Redesigning a minibinder for a Thermus mRNA interferase

The starting design is a small helical protein of 63 residues, modelled with its first helix lying against an mRNA interferase from Thermus.

Target sequence: MELRRGDILLVDFDPGSPGEAAKVRPAILVTNDVANAYSPVVVVVPLTSNISRIYPFELFLPADRTGLDRDSKAQVQLIRHVHRRRVRAHLGTLPGDLLEALDIRIREHLGLE

Starting design: QINFNFSPEDRELGLAALGWYEFHYTRARARGDRARMRELTRSGERFFADSPDPLAELRRLLA

Structure prediction before any mutation:
């Protein structure tokens, strides 16, 4: 599967805990495309449809802009690596303006700039 | 000390949000970016609208 920065991917996240909810969740690919082509590990920002509170470091994603079945948010505070084998499907591509807004959130949260 | 109207598991994120607003407001002020300062104030007041103690703290930090 070819991976491009800004792709919306279905990712199998490791449960990590005993009461595990091994969740296959949508996520946005944020590693550069050289890493996406050659690295076994990529970096993603998980999405959730729990939008009851959207923190200032998170990004609201309307369903009609993502092609997902529900309105979602990108949880920048949960940015993490995953092995590329955990990518289960390609769901779409984030529109350029939303990807730019996400980039701003990532730079702010990681203390870049 | 600061009482959030948040769930217990979200209290830590509420404190992070206060810090986020203070940090970016201070940067906007240092740059003289008044439009950004107003946007951050409005956004923060909306975000904490149902949380009186954090809202008061936000207003103090952005004074």
């Amino acid at each position: 599967m070819e991976l491009r920065r800004g792709d919306i991917l279905l990712v199998d996240f490791d449960p990590g805990s005993p009461g595990e909810a091994a969740k296959v969740r949508p996520a946005i690919l944020v590693t550069n495309d050289v890493a996406n082509a050659y690295s076994p590990v990529v970096v993603v920002v998980p999405l959730t449809s729990n939008i009851s509170r959207i923190y200032p470091f998170e990004l609201f994603l309307p369903a009609d802009r993502t092609g997902l079945d529900r309105d979602s948010k990108a949880q920048v505070q949960l940015i993490r690596h995953v092995h590329r084998r955990r990518v289960r499907a390609h769901l779409g591509t984030l529109p350029g303006d939303l990807l730019e807004a996400l980039d701003i959130r990532i730079r702010e949260h990681l203390g870049l700039e | 000390q600061i009482n959030f109207n948040f769930s217990p598991e979200d209290r830590e994120l509420g404190l992070a949000a206060l810090g986020w607003y203070e940090f970016h407001y201070t940067r906007a002020r240092a740059r003289g970016d008044r439009a950004r300062m107003r946007e951050l104030t409005r956004s923060g007041e909306r975000f904490f609208a149902d949380s009186p103690d954090p809202l008061a703290e936000l207003r103090r930090l952005l004074a």

Much of the interface centres on the target loop from Arg53 to Phe57. The binder's first helix lays Leu13, Ala17, Trp20 and Tyr21 along its Tyr55, Pro56 and Phe57. Binder Phe6, from a loop, and Phe47, from the second helix, both rest against Arg53 and Tyr55, and Phe47 also reaches Pro56. The backbone of binder Asn5 hydrogen bonds to Arg53. On a nearby target helix, Glu108 meets binder His24 and forms a salt bridge with binder Arg36.

Every structure here, and every gain, loss or tie, is computed rather than measured. Replacements are always in the binder, and each candidate is built on and compared with the baseline, the best design so far.

The first candidate takes Asp10 to Tyr and Gly14 to Tyr, and is expected to be a weaker binder. Both original residues, in the first helix, only graze target Tyr55. There may be too little room for the added rings, but the candidate has no reliable placement on the target to inspect.

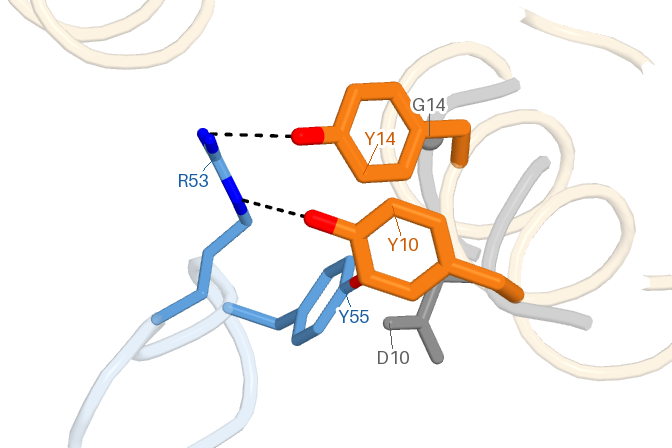
Asp10 to Tyr and Gly14 to Tyr near target Arg53 and Tyr55, with old side chains gray, new ones orange and target residues blue. In every panel, a dashed line is a polar contact in that particular model; the text follows the consensus of the predictions, so the two can differ.

Changing Phe6 to Val and Tyr21 to Val also gives an expected weaker binder, again without a dependable pose. The original rings cover target Arg53, Tyr55 and Pro56, and short, branched valines probably cannot fill the same space.

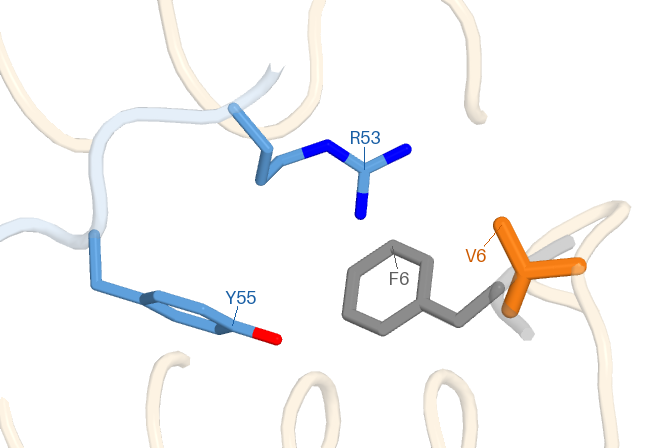
Phe6 to Val beside target Arg53 and Tyr55.

With Phe6 to Trp and His24 to Asn, the design is expected to be a stronger binder. Trp6 lies against target Arg53 but gives up Tyr55, while Asn24 only brushes Glu108. Binder Asp10 gains a hydrogen bond to Tyr55 and binder Phe23 settles against target Gly111, although the Asn5 backbone bond is lost. A broad indole is a good partner for arginine, but neither replacement can be credited alone. Both enter the baseline.

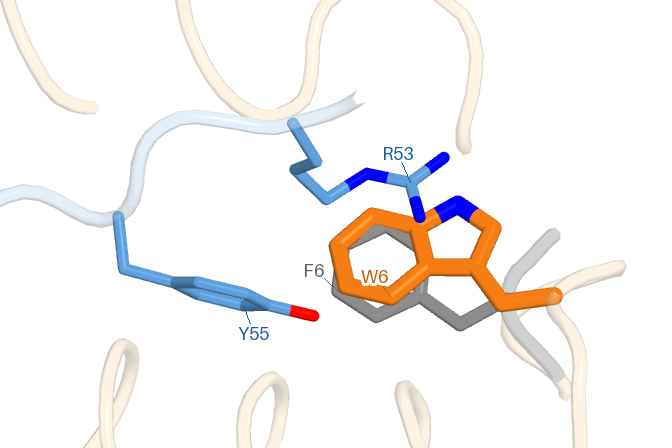
Phe6 to Trp beside target Arg53 and Tyr55.

Ala16 to Val with Arg27 to His leaves the expected binding about the same. Both sit in the first helix. Val16 touches target Phe57 as alanine does, while His27 loses the arginine's salt bridge to target Glu113. Either both changes matter little or they cancel, and neither is kept.

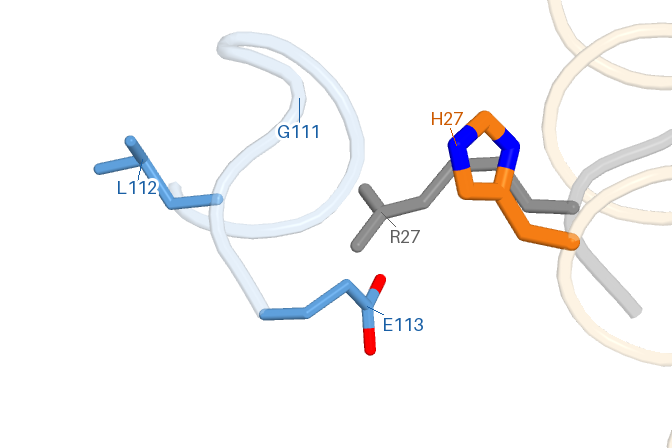
Arg27 to His near target Gly111, Leu112 and Glu113.

Trp6 to Asp, on its own, is expected to make a weaker binder. The aspartate finds no lasting contact, and the binder also loses Asp10's hydrogen bonds to target Tyr55 and Leu13's contact with Phe57. Although its charge complements Arg53, a large ring seems to serve this position better.

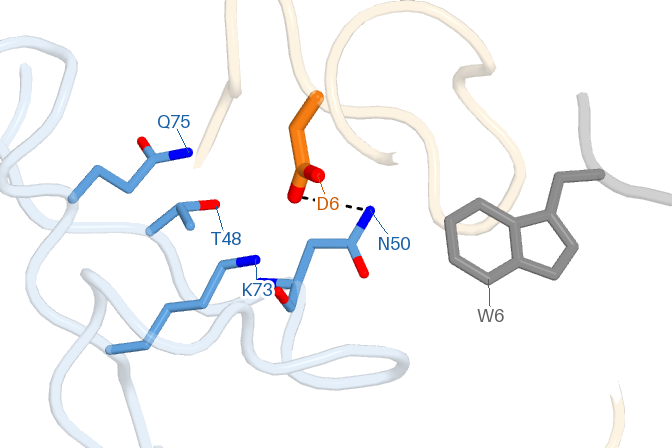
Trp6 to Asp, with the old binder laid onto the new pose and target Thr48, Asn50, Lys73 and Gln75 drawn.

A candidate carrying Asp10 to Glu and Arg11 to Glu is expected to be a stronger binder. Glu10 keeps the backbone hydrogen bond to target Tyr55 and trades the other bond to that residue for a salt bridge with Arg53, plausibly because it reaches one carbon farther. Position 11 makes no stable contact either way, though its charge reversal could also help near an arginine. The pair is carried forward.

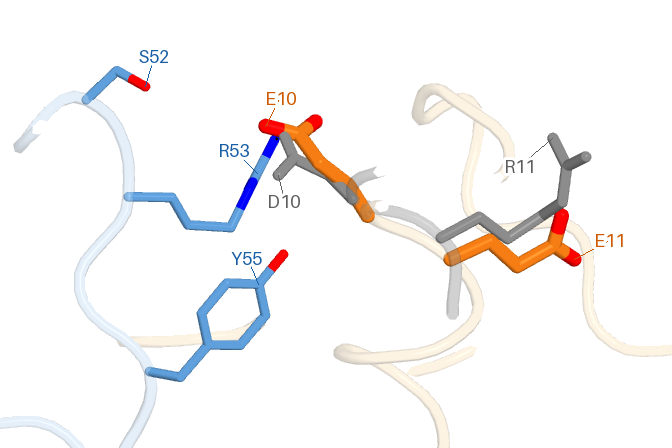
Asp10 to Glu and Arg11 to Glu near target Ser52, Arg53 and Tyr55.

Pro54 to Ala, in the binder's third helix, yields an expected stronger binder and joins the baseline. Neither residue holds a contact with the target. Yet binder Glu10 now also packs against Arg53, and Asp50, in a binder loop, forms a salt bridge with that same arginine. Removing the rigid proline may let the neighbouring loop settle differently.

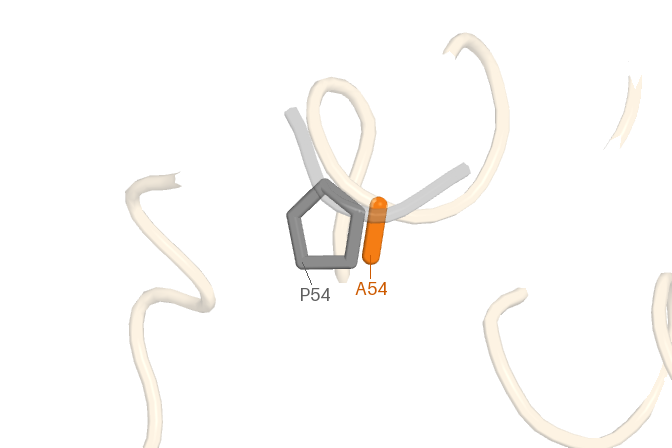
Pro54 to Ala, with no target residue close enough to draw.

Asp50 to Leu is expected to produce a much weaker binder. Leucine is similar in shape but uncharged, and it loses the salt bridge to target Arg53 without finding another partner. That suggests the carboxylate matters here.

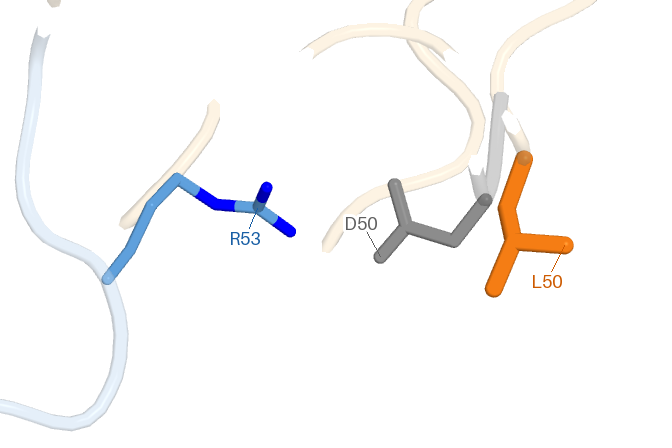
Asp50 to Leu beside target Arg53.

Combining Ala16 to Val with Asp50 to Tyr likewise gives an expected much weaker binder. Val16 still meets target Phe57, and Tyr50 leans on Arg53 in place of the salt bridge. The result fits the idea that packing cannot substitute for charge at position 50, though a cost from the valine is not excluded.

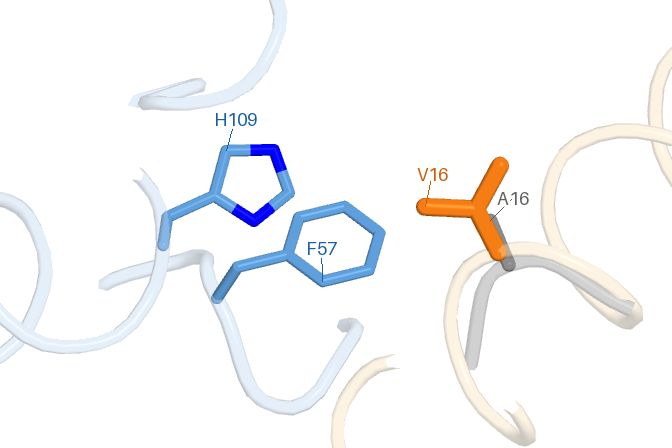
Ala16 to Val near target Phe57 and His109.

After Leu13 to Ile and Phe47 to Arg, a far weaker binder is expected, and no convincing pose emerges. In the baseline, Leu13 fits against target Tyr55 and Phe57, and Phe47 against Arg53, Tyr55 and Pro56. Isoleucine moves a branch toward the helix backbone, while arginine would bring positive charge next to Arg53. Either could disrupt the fit.

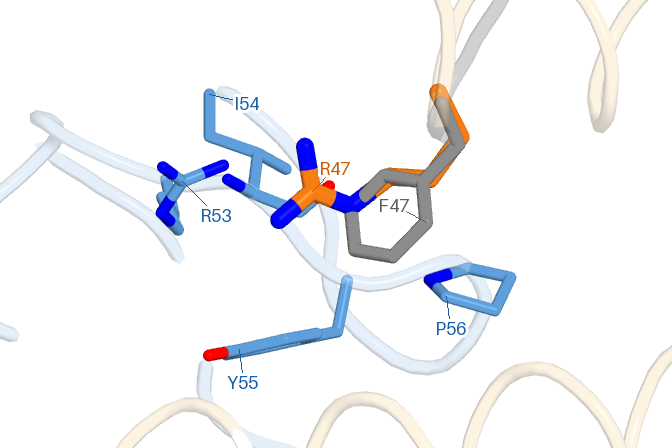
Phe47 to Arg beside target Arg53, Ile54, Tyr55 and Pro56.

Glu10 to Asn together with Arg36 to Tyr is expected to be a much weaker binder. Asn10 hydrogen bonds to target Tyr55 but lets go of Arg53. Tyr36 packs against and hydrogen bonds to Glu108, and binder Arg27 swaps its bond to the target Leu112 backbone for contact with Gly111. Neutral contacts apparently compensate poorly for the lost salt bridges, though the two losses cannot be weighed separately.

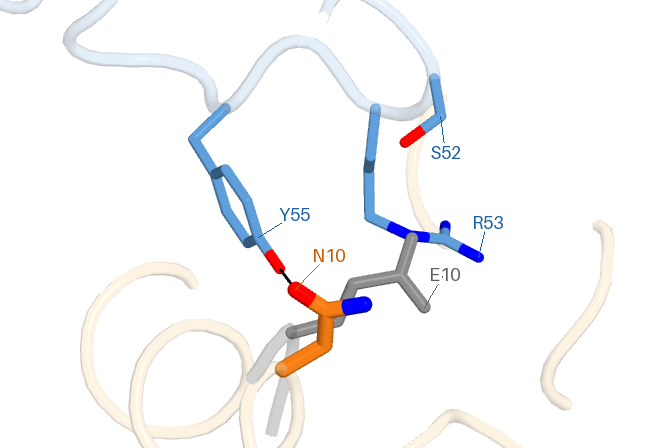
Glu10 to Asn near target Ser52, Arg53 and Tyr55.

For Arg31 to His with Phe47 to Tyr, the expectation is a far weaker binder. Position 31, in the first helix, just skims target Glu113 with either side chain. Tyr47 keeps Pro56 but leaves Arg53 and Tyr55, instead touching Ile54 and hydrogen bonding to its backbone. The added hydroxyl may pull the ring from a better seat, but it is not tested alone.

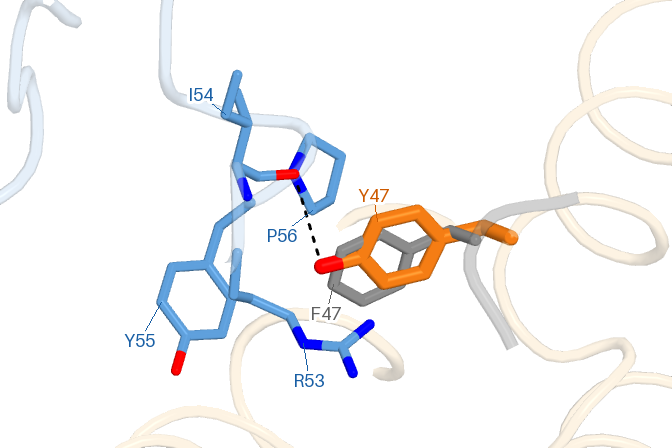
Phe47 to Tyr beside target Arg53, Ile54, Tyr55 and Pro56.

Shortening Glu9 to Asp is expected to give a weaker binder. Neither side chain engages the target, yet the pose shifts. Binder Trp6 and Glu10 lose Arg53, while binder Ile2 meets target Leu10 and binder Phe4 meets target Pro26 and Thr48. Contacts at position 9 do not explain this, although aspartate's different backbone preferences might alter the start of the first helix.

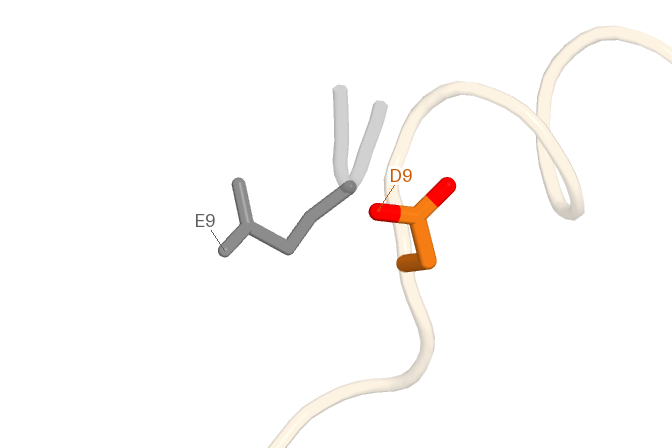
Glu9 to Asp, with no target residue near enough to show.

Leu13 to Lys plus Phe23 to Asp makes for an expected weaker binder. Lys13 retains target Tyr55 but loses Phe57, and Asp23 gives up Gly111 and brings its negative charge near Glu108. Binder Trp20 and Asn24 gain hydrogen bonds to Glu108, but Glu10 and Asn24 lose packing and Arg27 loses its bond to Leu112. Both sites seem better suited to nonpolar residues.

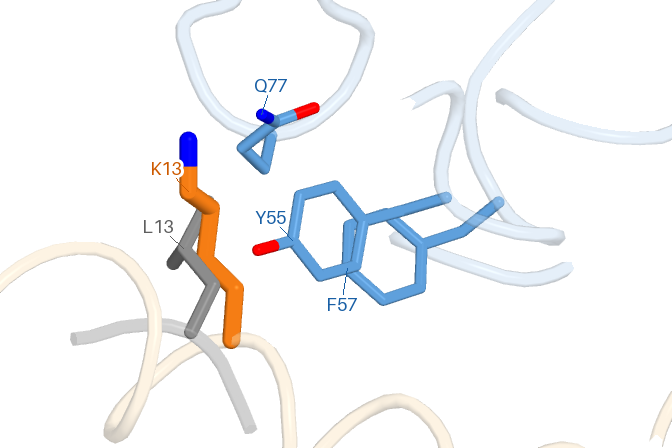
Leu13 to Lys near target Tyr55, Phe57 and Gln77.

With Glu10 to Ala and Trp20 to Lys, the candidate is expected to be a much weaker binder, and its placement becomes unreliable. Alanine cannot form the salt bridge to target Arg53, and a slender lysine is unlikely to replace an indole spanning Pro56, Phe57 and Glu108. Their separate costs are unknown.

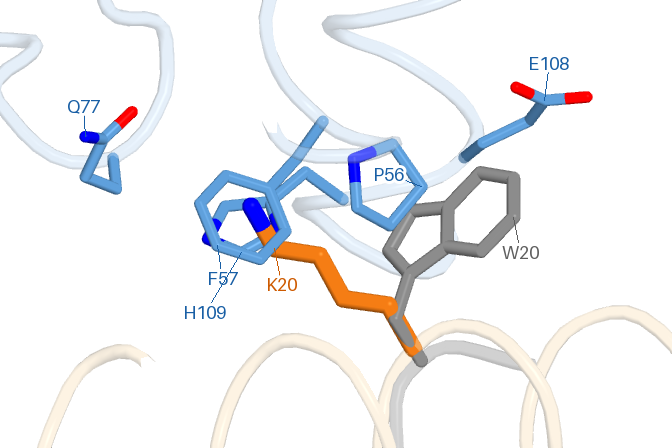
Trp20 to Lys, with the variant laid onto the earlier design's pose near target Pro56, Phe57, Gln77, Glu108 and His109.

Tyr21 to Met is expected to be a weaker binder. Methionine still touches target Pro56, while binder Phe47 picks up Ile54 and binder Ala16 loses Phe57. A flat aromatic face probably supports the proline ring better than a flexible chain does.

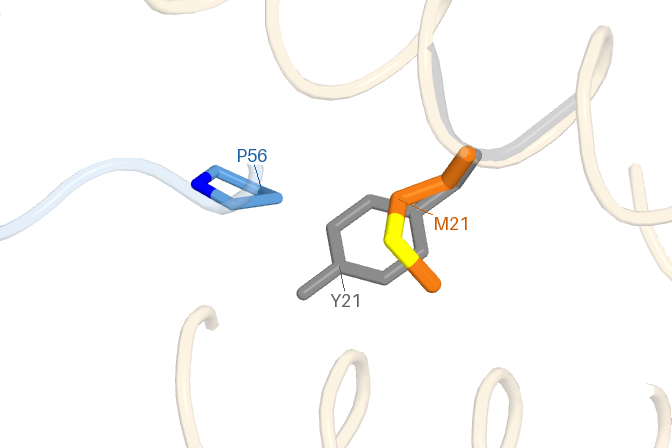
Tyr21 to Met beside target Pro56.

The best design overall therefore carries Phe6 to Trp, Asp10 to Glu, Arg11 to Glu, His24 to Asn and Pro54 to Ala. It has a confidently modelled interface and is expected to be a far stronger binder than the starting design.

Final design: QINFNWSPEEEELGLAALGWYEFNYTRARARGDRARMRELTRSGERFFADSPDALAELRRLLA

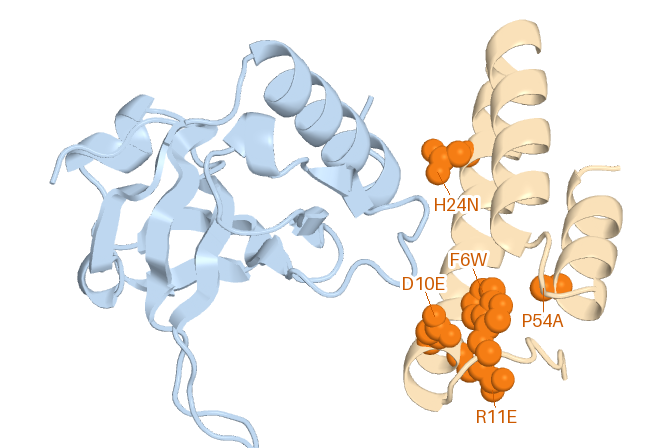
The whole final complex, with the target pale blue, the binder pale orange and side chains that differ from the start as orange spheres.

For this target, the predictions favor surrounding Arg53 with both rings and acids: Trp6 and Phe47 to pack against it, and Glu10 and Asp50 to pair with its charge. Along target Tyr55, Pro56 and Phe57, they favor a nonpolar face made of Leu13, small Ala16 and Ala17, and aromatic Trp20, Tyr21 and Phe47. At the other end, the preferred design pairs Arg36 with target Glu108, with Asn24 alongside and Phe23 on Gly111, while Arg27 appears more dispensable. Away from the interface, alanine is preferred to proline at binder position 54, and glutamate to aspartate at position 9. The predictions argue against shrinking the interface rings, adding charge to the nonpolar face, crowding positions 10 and 14 together, placing an acid near Glu108, or trading salt bridges for neutral contacts.